The binder covers a largely helical surface of a bacterial GCN5-related N-acetyltransferase, together with a glycine-rich loop that leads into one of the helices. Exposed backbone, small nonpolar side chains and charged groups lie close together on this surface. The binder is a helical miniprotein of 66 residues. All structures and effects on binding described here are computed, and none has been tested by experiment.

Target sequence: MTEPSLRRAIPSDAASIAELAERAYEKYVERIGRRPAPMDADYAALIDSANVWVLTRDGHLVGSLVTIVNDDHLLLDSIAVAPDAQGSGYGALLLRRTDDDAHDAGLTEVRLYTNAAMTENIAMYPRYGYVETHRGGQDGFRRVFFSKRLDN

Starting binder sequence: MTQDELVDKFFDVFLYYGQTDDEEAFKRLKELYEELVKQGVKFNDYVLDILAEIYKKNGYEFKYRN

Predicted complex (target, then binder):
């Protein structure tokens, strides 16, 4: 079994990342009642302005991660794993990269939010050190907000 | 495989099942859960409630609560 490779995205990856986001999130559209933000994101712009990572296996894109450095925290903006690569632990690998992005930026807090309908994700995050901080509407979405404090 | 690696795989399959209702994903999820319980791993009530619903949907009784 070939080990996956994690690297920074380059501009030529933007289309592949967008395609991955379409496949990874399309099954949530029915639950949410609208397209999740990662399906409509401008990945070329994000590659230029944020931390964008791609995970590849056997020459195929199997995961992507977008993190954004803010003044006092790192935002996990989006995480995607290809449907045909699910079950290999790649989500956890990308969550560890998120922690490393925060560390590399000198930050001790990671924040994220997810749609309230993504119940499995909400159930999972506490295992990886996240604590729910609040719930609320944002940009017309019902969201659940999490924070993780990192040790340094 | 370490316990943490097994938990990582469990959650990856847990999320995948939630997206797809895939029968093979359910079989793998059940195997991973049973092994983790055998190793003494505890899951929060939210995970356990979702697992109970998944088991019921697939015709199984869920009896390994904490």
């Amino acid at each position: 079994m070939t080990e996956p490779s994690l690297r920074r995205a380059i501009p030529s990856d933007a289309a592949s990342i967008a395609e991955l986001a379409e496949r990874a999130y399309e099954k949530y559209v029915e639950r949410i009642g609208r397209r999740p933000a990662p399906m409509d994101a401008d990945y070329a712009a994000l590659i230029d302005s944020a931390n964008v990572w791609v995970l590849t296996r056997d020459g195929h894109l199997v995961g992507s991660l977008v993190t954004i450095v803010n003044d006092d925290h790192l935002l996990l903006d989006s995480i995607a794993v290809a449907p045909d690569a699910q079950g290999s632990g790649y989500g956890a690998l990308l969550l560890r990269r998120t922690d490393d992005d925060a560390h590399d930026a000198g930050l001790t807090e990671v924040r994220l939010y997810t749609n309230a309908a993504m119940t499995e994700n909400i159930a999972m995050y506490p295992r990886y050190g996240y604590v729910e901080t609040h719930r609320g509407g944002q940009d017309g979405f019902r969201r659940v907000f999490f924070s993780k404090r990192l040790d340094n | 495989m370490t316990q943490d690696e097994l938990v990582d795989k469990f959650f990856d399959v847990f999320l995948y099942y939630g997206q797809t209702d895939d029968e093979e994903a359910f079989k793998r999820l059940k195997e991973l859960y049973e092994e983790l319980v055998k190793q003494g791993v505890k899951f929060n009530d939210y995970v356990l409630d979702i697992l109970a619903e998944i088991y019921k949907k697939n015709g199984y009784e869920f009896k390994y609560r904490n």

In the starting design, the binder's first helix supplies most of the interface. Its V7, F11, F14 and L15 lie against the target helix that carries E120, A123, M124 and R127. Binder D8 forms a salt bridge with target R96, while binder D12 and Y16 meet the target loop running from P83 to G89. The binder loop that follows reaches target K27, Y28 and R31. From the second helix, binder R28 hydrogen bonds to the backbone of target G87, and binder N44, Y46, V47 and I50 gather around target T119, E120 and A123. Each candidate is made from the working design, the best one up to that point, and is compared with it. Changes always refer to binder positions.

K9I appears beneficial to predicted binding. The lysine, in the first helix, only grazes target G87 and S88, whereas isoleucine settles against both. A compact nonpolar side chain plausibly covers this stretch of loop better than a flexible charged one. Elsewhere, binder D21 gains a salt bridge with target K27 and binder Q19 loses its hydrogen bond to target Y28, so the effect may not be wholly local. K9I enters the working design.

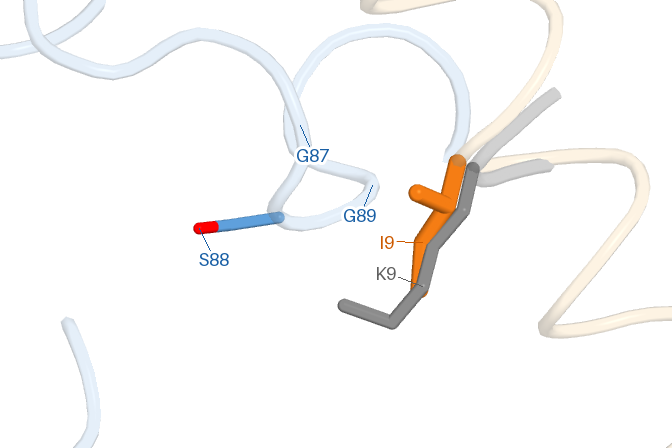
K9I beside target G87, S88 and G89, with the old side chain gray, the new one orange and target residues blue, as in all the close-ups. Each close-up shows one of several predicted models, with close polar atoms joined by dashes; the discussion ignores those that don't recur across predictions.

Under D12S+N44W, the interface with the target is predicted to become much weaker. Binder D12 hydrogen bonds to the backbone of target S88, G89, Y90 and G91, and binder N44 to that of target A123. The candidate has no reliable placement on the target. Serine probably lacks the reach and charge that suit aspartate to a loop at the start of a helix, and tryptophan may be too bulky to replace the asparagine. Either could be responsible, and neither is kept.

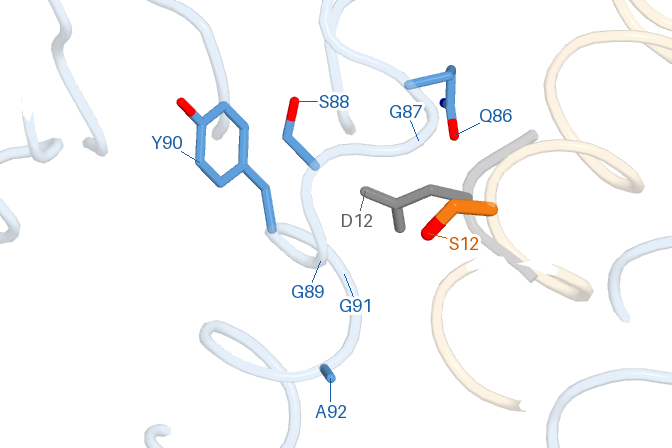
D12S and the target stretch from Q86 to A92.

When D8N+F11H is modeled, the complex with the target is strongly destabilized. In the working design, D8 touches target A92, pairs with R96 and hydrogen bonds to Y128, while F11 rests against target M124 and R127. Asparagine removes a charge and histidine makes a nonpolar contact more polar. The candidate yields no trustworthy pose and cannot separate these effects, so the working design stands.

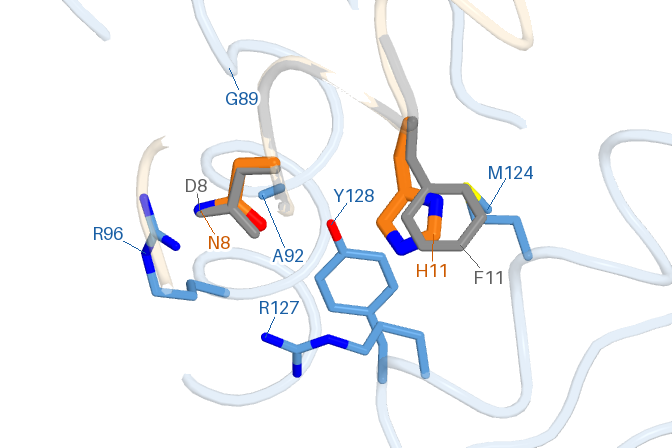
D8N+F11H, laid onto the earlier design's pose, with target A92, R96, M124, R127 and Y128.

D21E appears inconsequential for computed binding. Aspartate in this binder loop already forms a salt bridge with target K27, and glutamate keeps it while lying more closely along the lysine. A flexible partner can presumably accommodate either length of acid. D21 is retained.

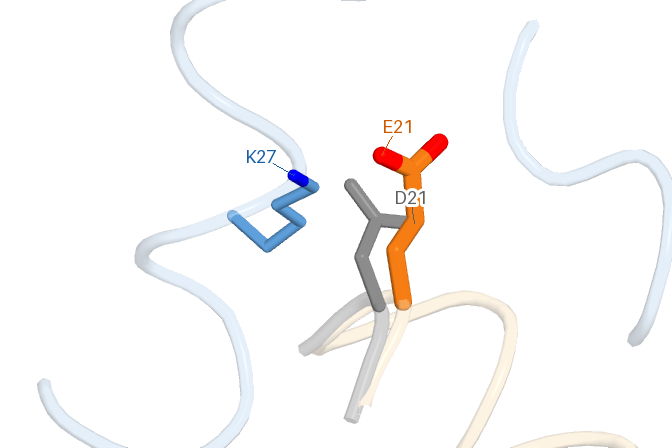
D21E next to target K27.

Under E31A+Y46K, the interface is expected to become stronger. Binder position 31, in the second helix, has no persistent target contact as either glutamate or alanine. In the third helix, Y46 lies against target I122 and A123, and the lysine keeps the A123 contact while bringing its charge near target R135. Neighboring positive charges would ordinarily be unfavorable, so the contacts do not explain the gain, and it cannot be assigned to either change alone. Both are carried forward.

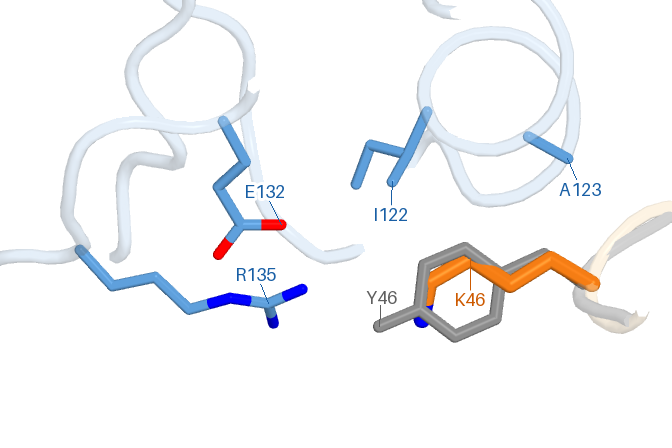
Y46K with target I122, A123, E132 and R135.

When R28K+I50L is modeled, the complex is greatly destabilized. Binder R28 touches target G87 and hydrogen bonds to its backbone, but the lysine makes no lasting contact. Binder I50 spans target T119 and E120, whereas leucine touches only T119. Both substitutions are chemically conservative, yet each gives up part of the interface, and this candidate does not show which matters more. The pair is discarded.

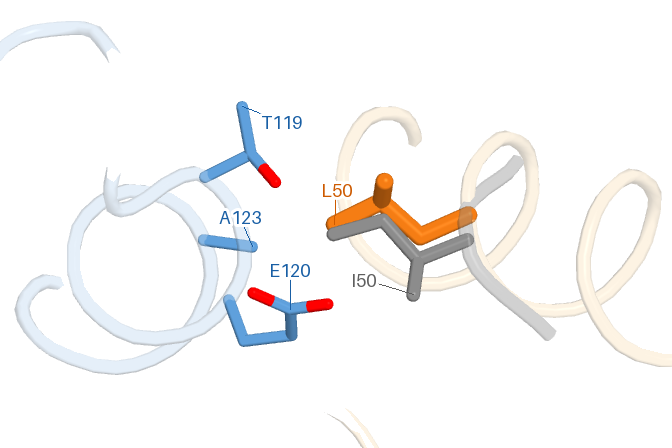
I50L with target T119, E120 and A123.

L15V appears detrimental to predicted binding. Leucine reaches from the first helix to target E120, N121 and M124, and the shorter valine keeps the latter two but loses E120. The lost reach may account for the cost, at least in this working design. L15 stays.

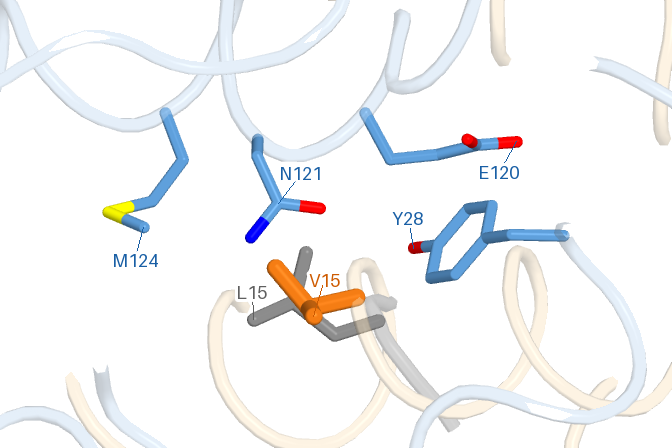
L15V among target Y28, E120, N121 and M124.

Under F14Y, the modeled interface becomes far weaker. Phenylalanine lies against target E120 and A123. Tyrosine stays by E120 and adds a hydrogen bond to its backbone, but no longer touches A123. The likely reading is that accommodating the hydroxyl displaces the ring from a close nonpolar fit, a loss the new bond does not repay. The working design keeps F14.

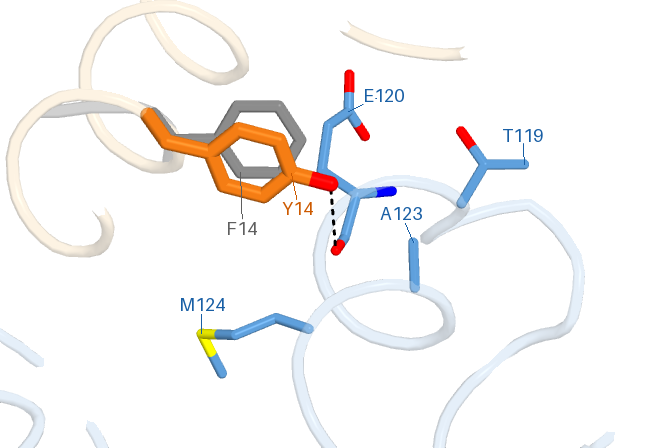
F14Y with target T119, E120, A123 and M124.

When Y16G is modeled, the complex is stabilized. The tyrosine, at the end of the first helix, lies against target P83 and Q86, while glycine only brushes target K27 and Q86. The neighboring residues, however, rearrange. The backbones of binder L15 and Y17 gain hydrogen bonds to target K27, and binder Q19 moves against target P83, leaving target Y28. Binder G18 loses its backbone bond to target R31. Removing the ring and freeing the backbone may let the loop settle into a better position. Y16G joins the working design.

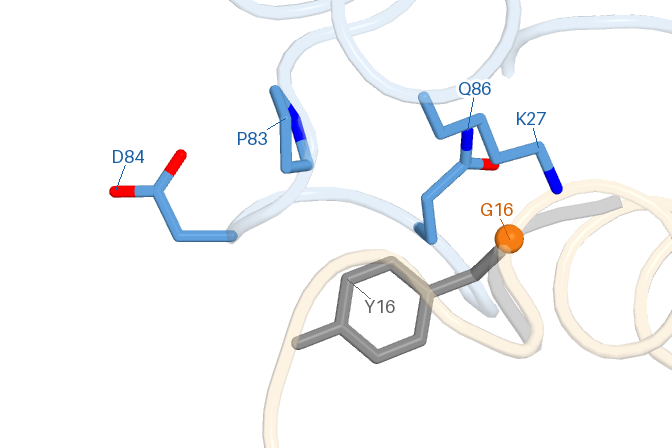
Y16G with target K27, P83, D84 and Q86.

L15V, now made alongside G16, appears to have little consequence for predicted binding. Valine preserves the backbone hydrogen bond to target K27 and the contacts with E120 and M124, losing N121 instead. Since the same change is costly before Y16G, the rearranged surroundings seem to make side-chain length less important here. With no gain on offer, L15 remains.

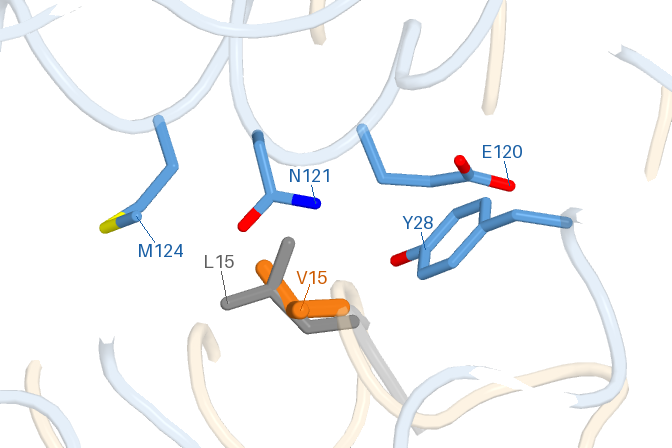
L15V in the G16 background, with target Y28, E120, N121 and M124.

Under D4Y, the interface is predicted to become much weaker. In the working design, D4 forms a salt bridge with target R127 from the beginning of the first helix. Tyrosine cannot supply that charge, and the candidate finds no dependable binding position. Loss of the ion pair is a plausible cause, although the added bulk could contribute. The change is dropped.

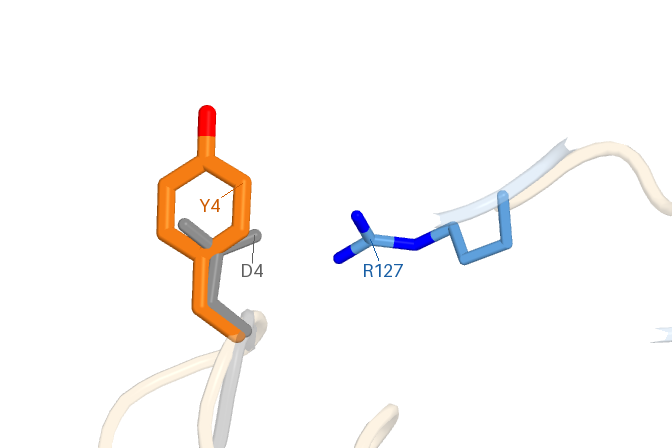
D4Y, laid onto the earlier design's pose, beside target R127.

When K46F is modeled, the complex is markedly destabilized. The lysine now touches both target I122 and A123, while phenylalanine touches only A123. Removing the positive charge near target R135 therefore brings no net benefit. The lost I122 contact is an incomplete explanation, because lysine also lacks it in the favorable E31A+Y46K model. K46 is kept.

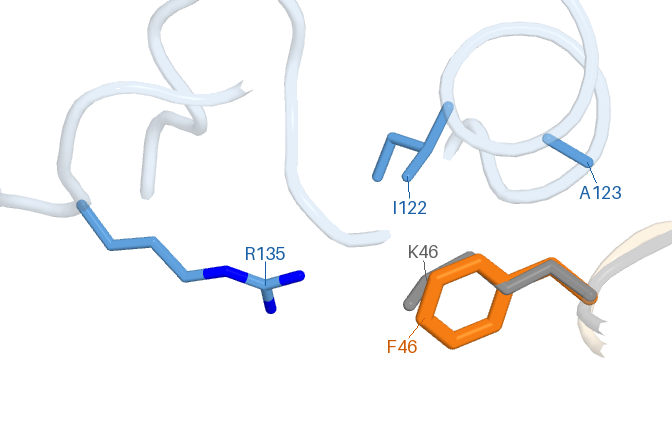
K46F with target I122, A123 and R135.

R28K on its own appears inconsequential for computed binding. The arginine's hydrogen bond to the backbone of target G87 disappears, and lysine makes only a glancing contact there, so that bond seems dispensable. This points to I50L as the likelier source of the loss under R28K+I50L, although the working design has since changed and I50L is not tested alone. R28 stays in place.

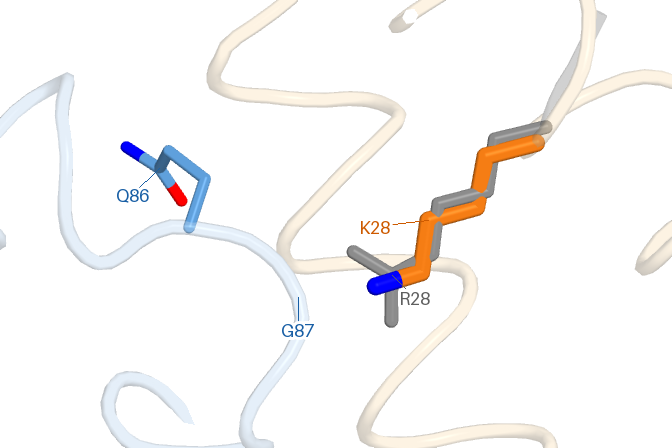
R28K near target Q86 and G87.

Under D4G, the interface is expected to become far weaker. The salt bridge with target R127 is lost, and glycine makes no sustained contact in its place. Glycine may also loosen the helix, but a large loss with both a bulky and a minimal replacement suggests that the missing negative charge is the common cause. D4 is retained.

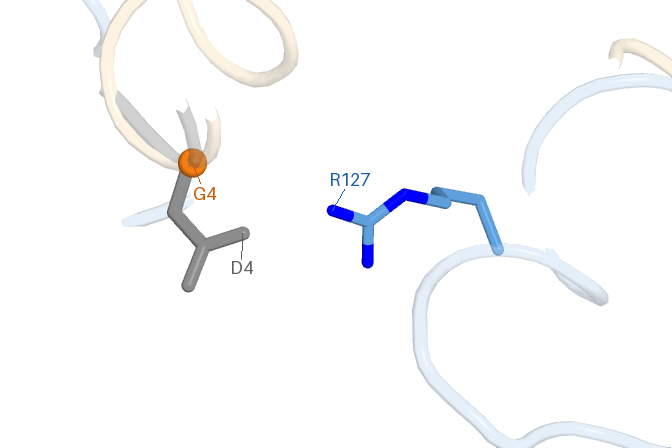
D4G beside target R127.

When L48F is modeled, the complex is essentially unaffected. This position in the third helix has no regular contact with the target as leucine or as phenylalanine, so the larger side chain presumably has nothing to add to the interface. The working design is unchanged.

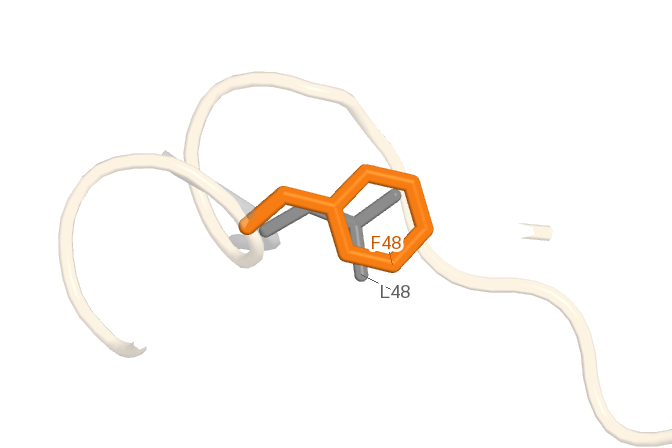
L48F, with no target residue close enough to be drawn.

Y17E appears severely detrimental to predicted binding. Binder Y17 hydrogen bonds to target K27 through its backbone, which glutamate could in principle do as well, yet the candidate has no credible pose. The contacts leave this unexplained. The ring may help shape the binder loop, or a new negative charge may be unwelcome in the vicinity of target D84. Y17 is kept.

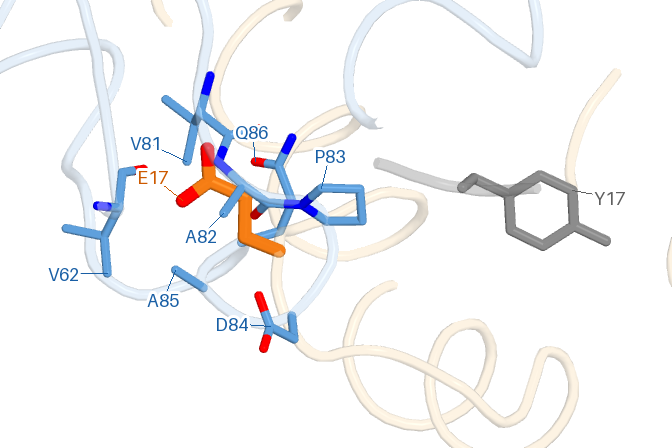
Y17E, laid onto the earlier design's pose, with target V62 and the stretch from V81 to Q86.

Under D8N alone, the interface is predicted to become much weaker, and again no reliable pose emerges. Asparagine is close to aspartate in size and could still hydrogen bond to target Y128, but it cannot form the salt bridge with target R96. The charge therefore seems to be what matters. This change could suffice to explain the loss under D8N+F11H, which leaves the effect of F11H unknown. D8 remains.

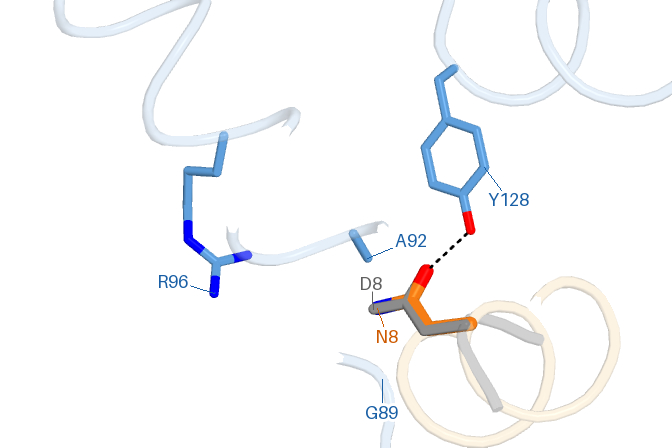
D8N with target G89, A92, R96 and Y128.

When L15Q is modeled, the complex is destabilized. Glutamine keeps the backbone bond to target K27 and adds hydrogen bonds to target Y28, Q86 and N121, but gives up leucine's close fit against E120, N121 and M124. Polar groups must shed water to make such bonds, which may be why they do not replace the nonpolar contact that both leucine and valine make with M124. The change is not adopted.

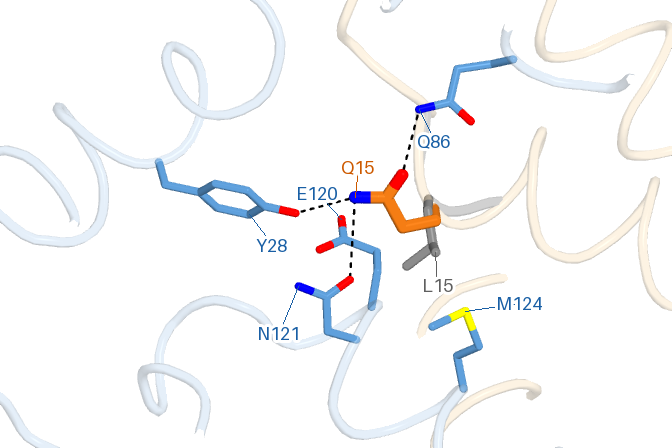
L15Q with target Y28, Q86, E120, N121 and M124.

The best design overall is thus K9I+Y16G+E31A+Y46K. Its predicted binding is far better than that of the starting design, and its interface is modeled with confidence.

Final binder sequence: MTQDELVDIFFDVFLGYGQTDDEEAFKRLKALYEELVKQGVKFNDKVLDILAEIYKKNGYEFKYRN

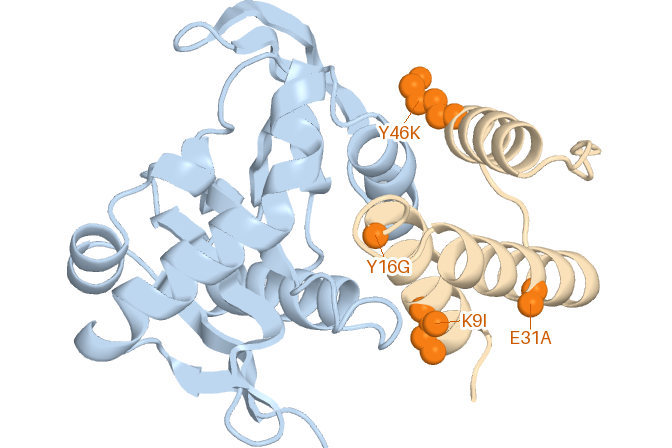
The final complex, with the target pale blue, the binder pale orange and the side chains that differ from the start shown as orange spheres.

Against this target, the predictions favor a first helix that combines well-placed acids with nonpolar side chains. Binder D4 and D8 should keep their charge, opposite target R127 and R96. Binder D12 engages the backbone of the glycine-rich loop and is best preserved, although it is changed only together with N44. Between the charged anchors, the models favor isoleucine at binder position 9, phenylalanine at 14 and an aliphatic residue at 15, where leucine is the safer choice. Binder F11 and I50 also cover the target helix around E120 and M124, but the evidence for each comes only from paired changes. Glycine at binder position 16 and tyrosine at 17 suit the turn that meets target K27, and lysine is preferred to phenylalanine at 46 despite nearby target R135. Binder positions 21, 28 and 48 tolerate the similar residues tried there. The predictions argue against removing the acids of the first helix, placing an acid at position 17, or trading nonpolar contact at positions 14 and 15 for additional hydrogen bonds.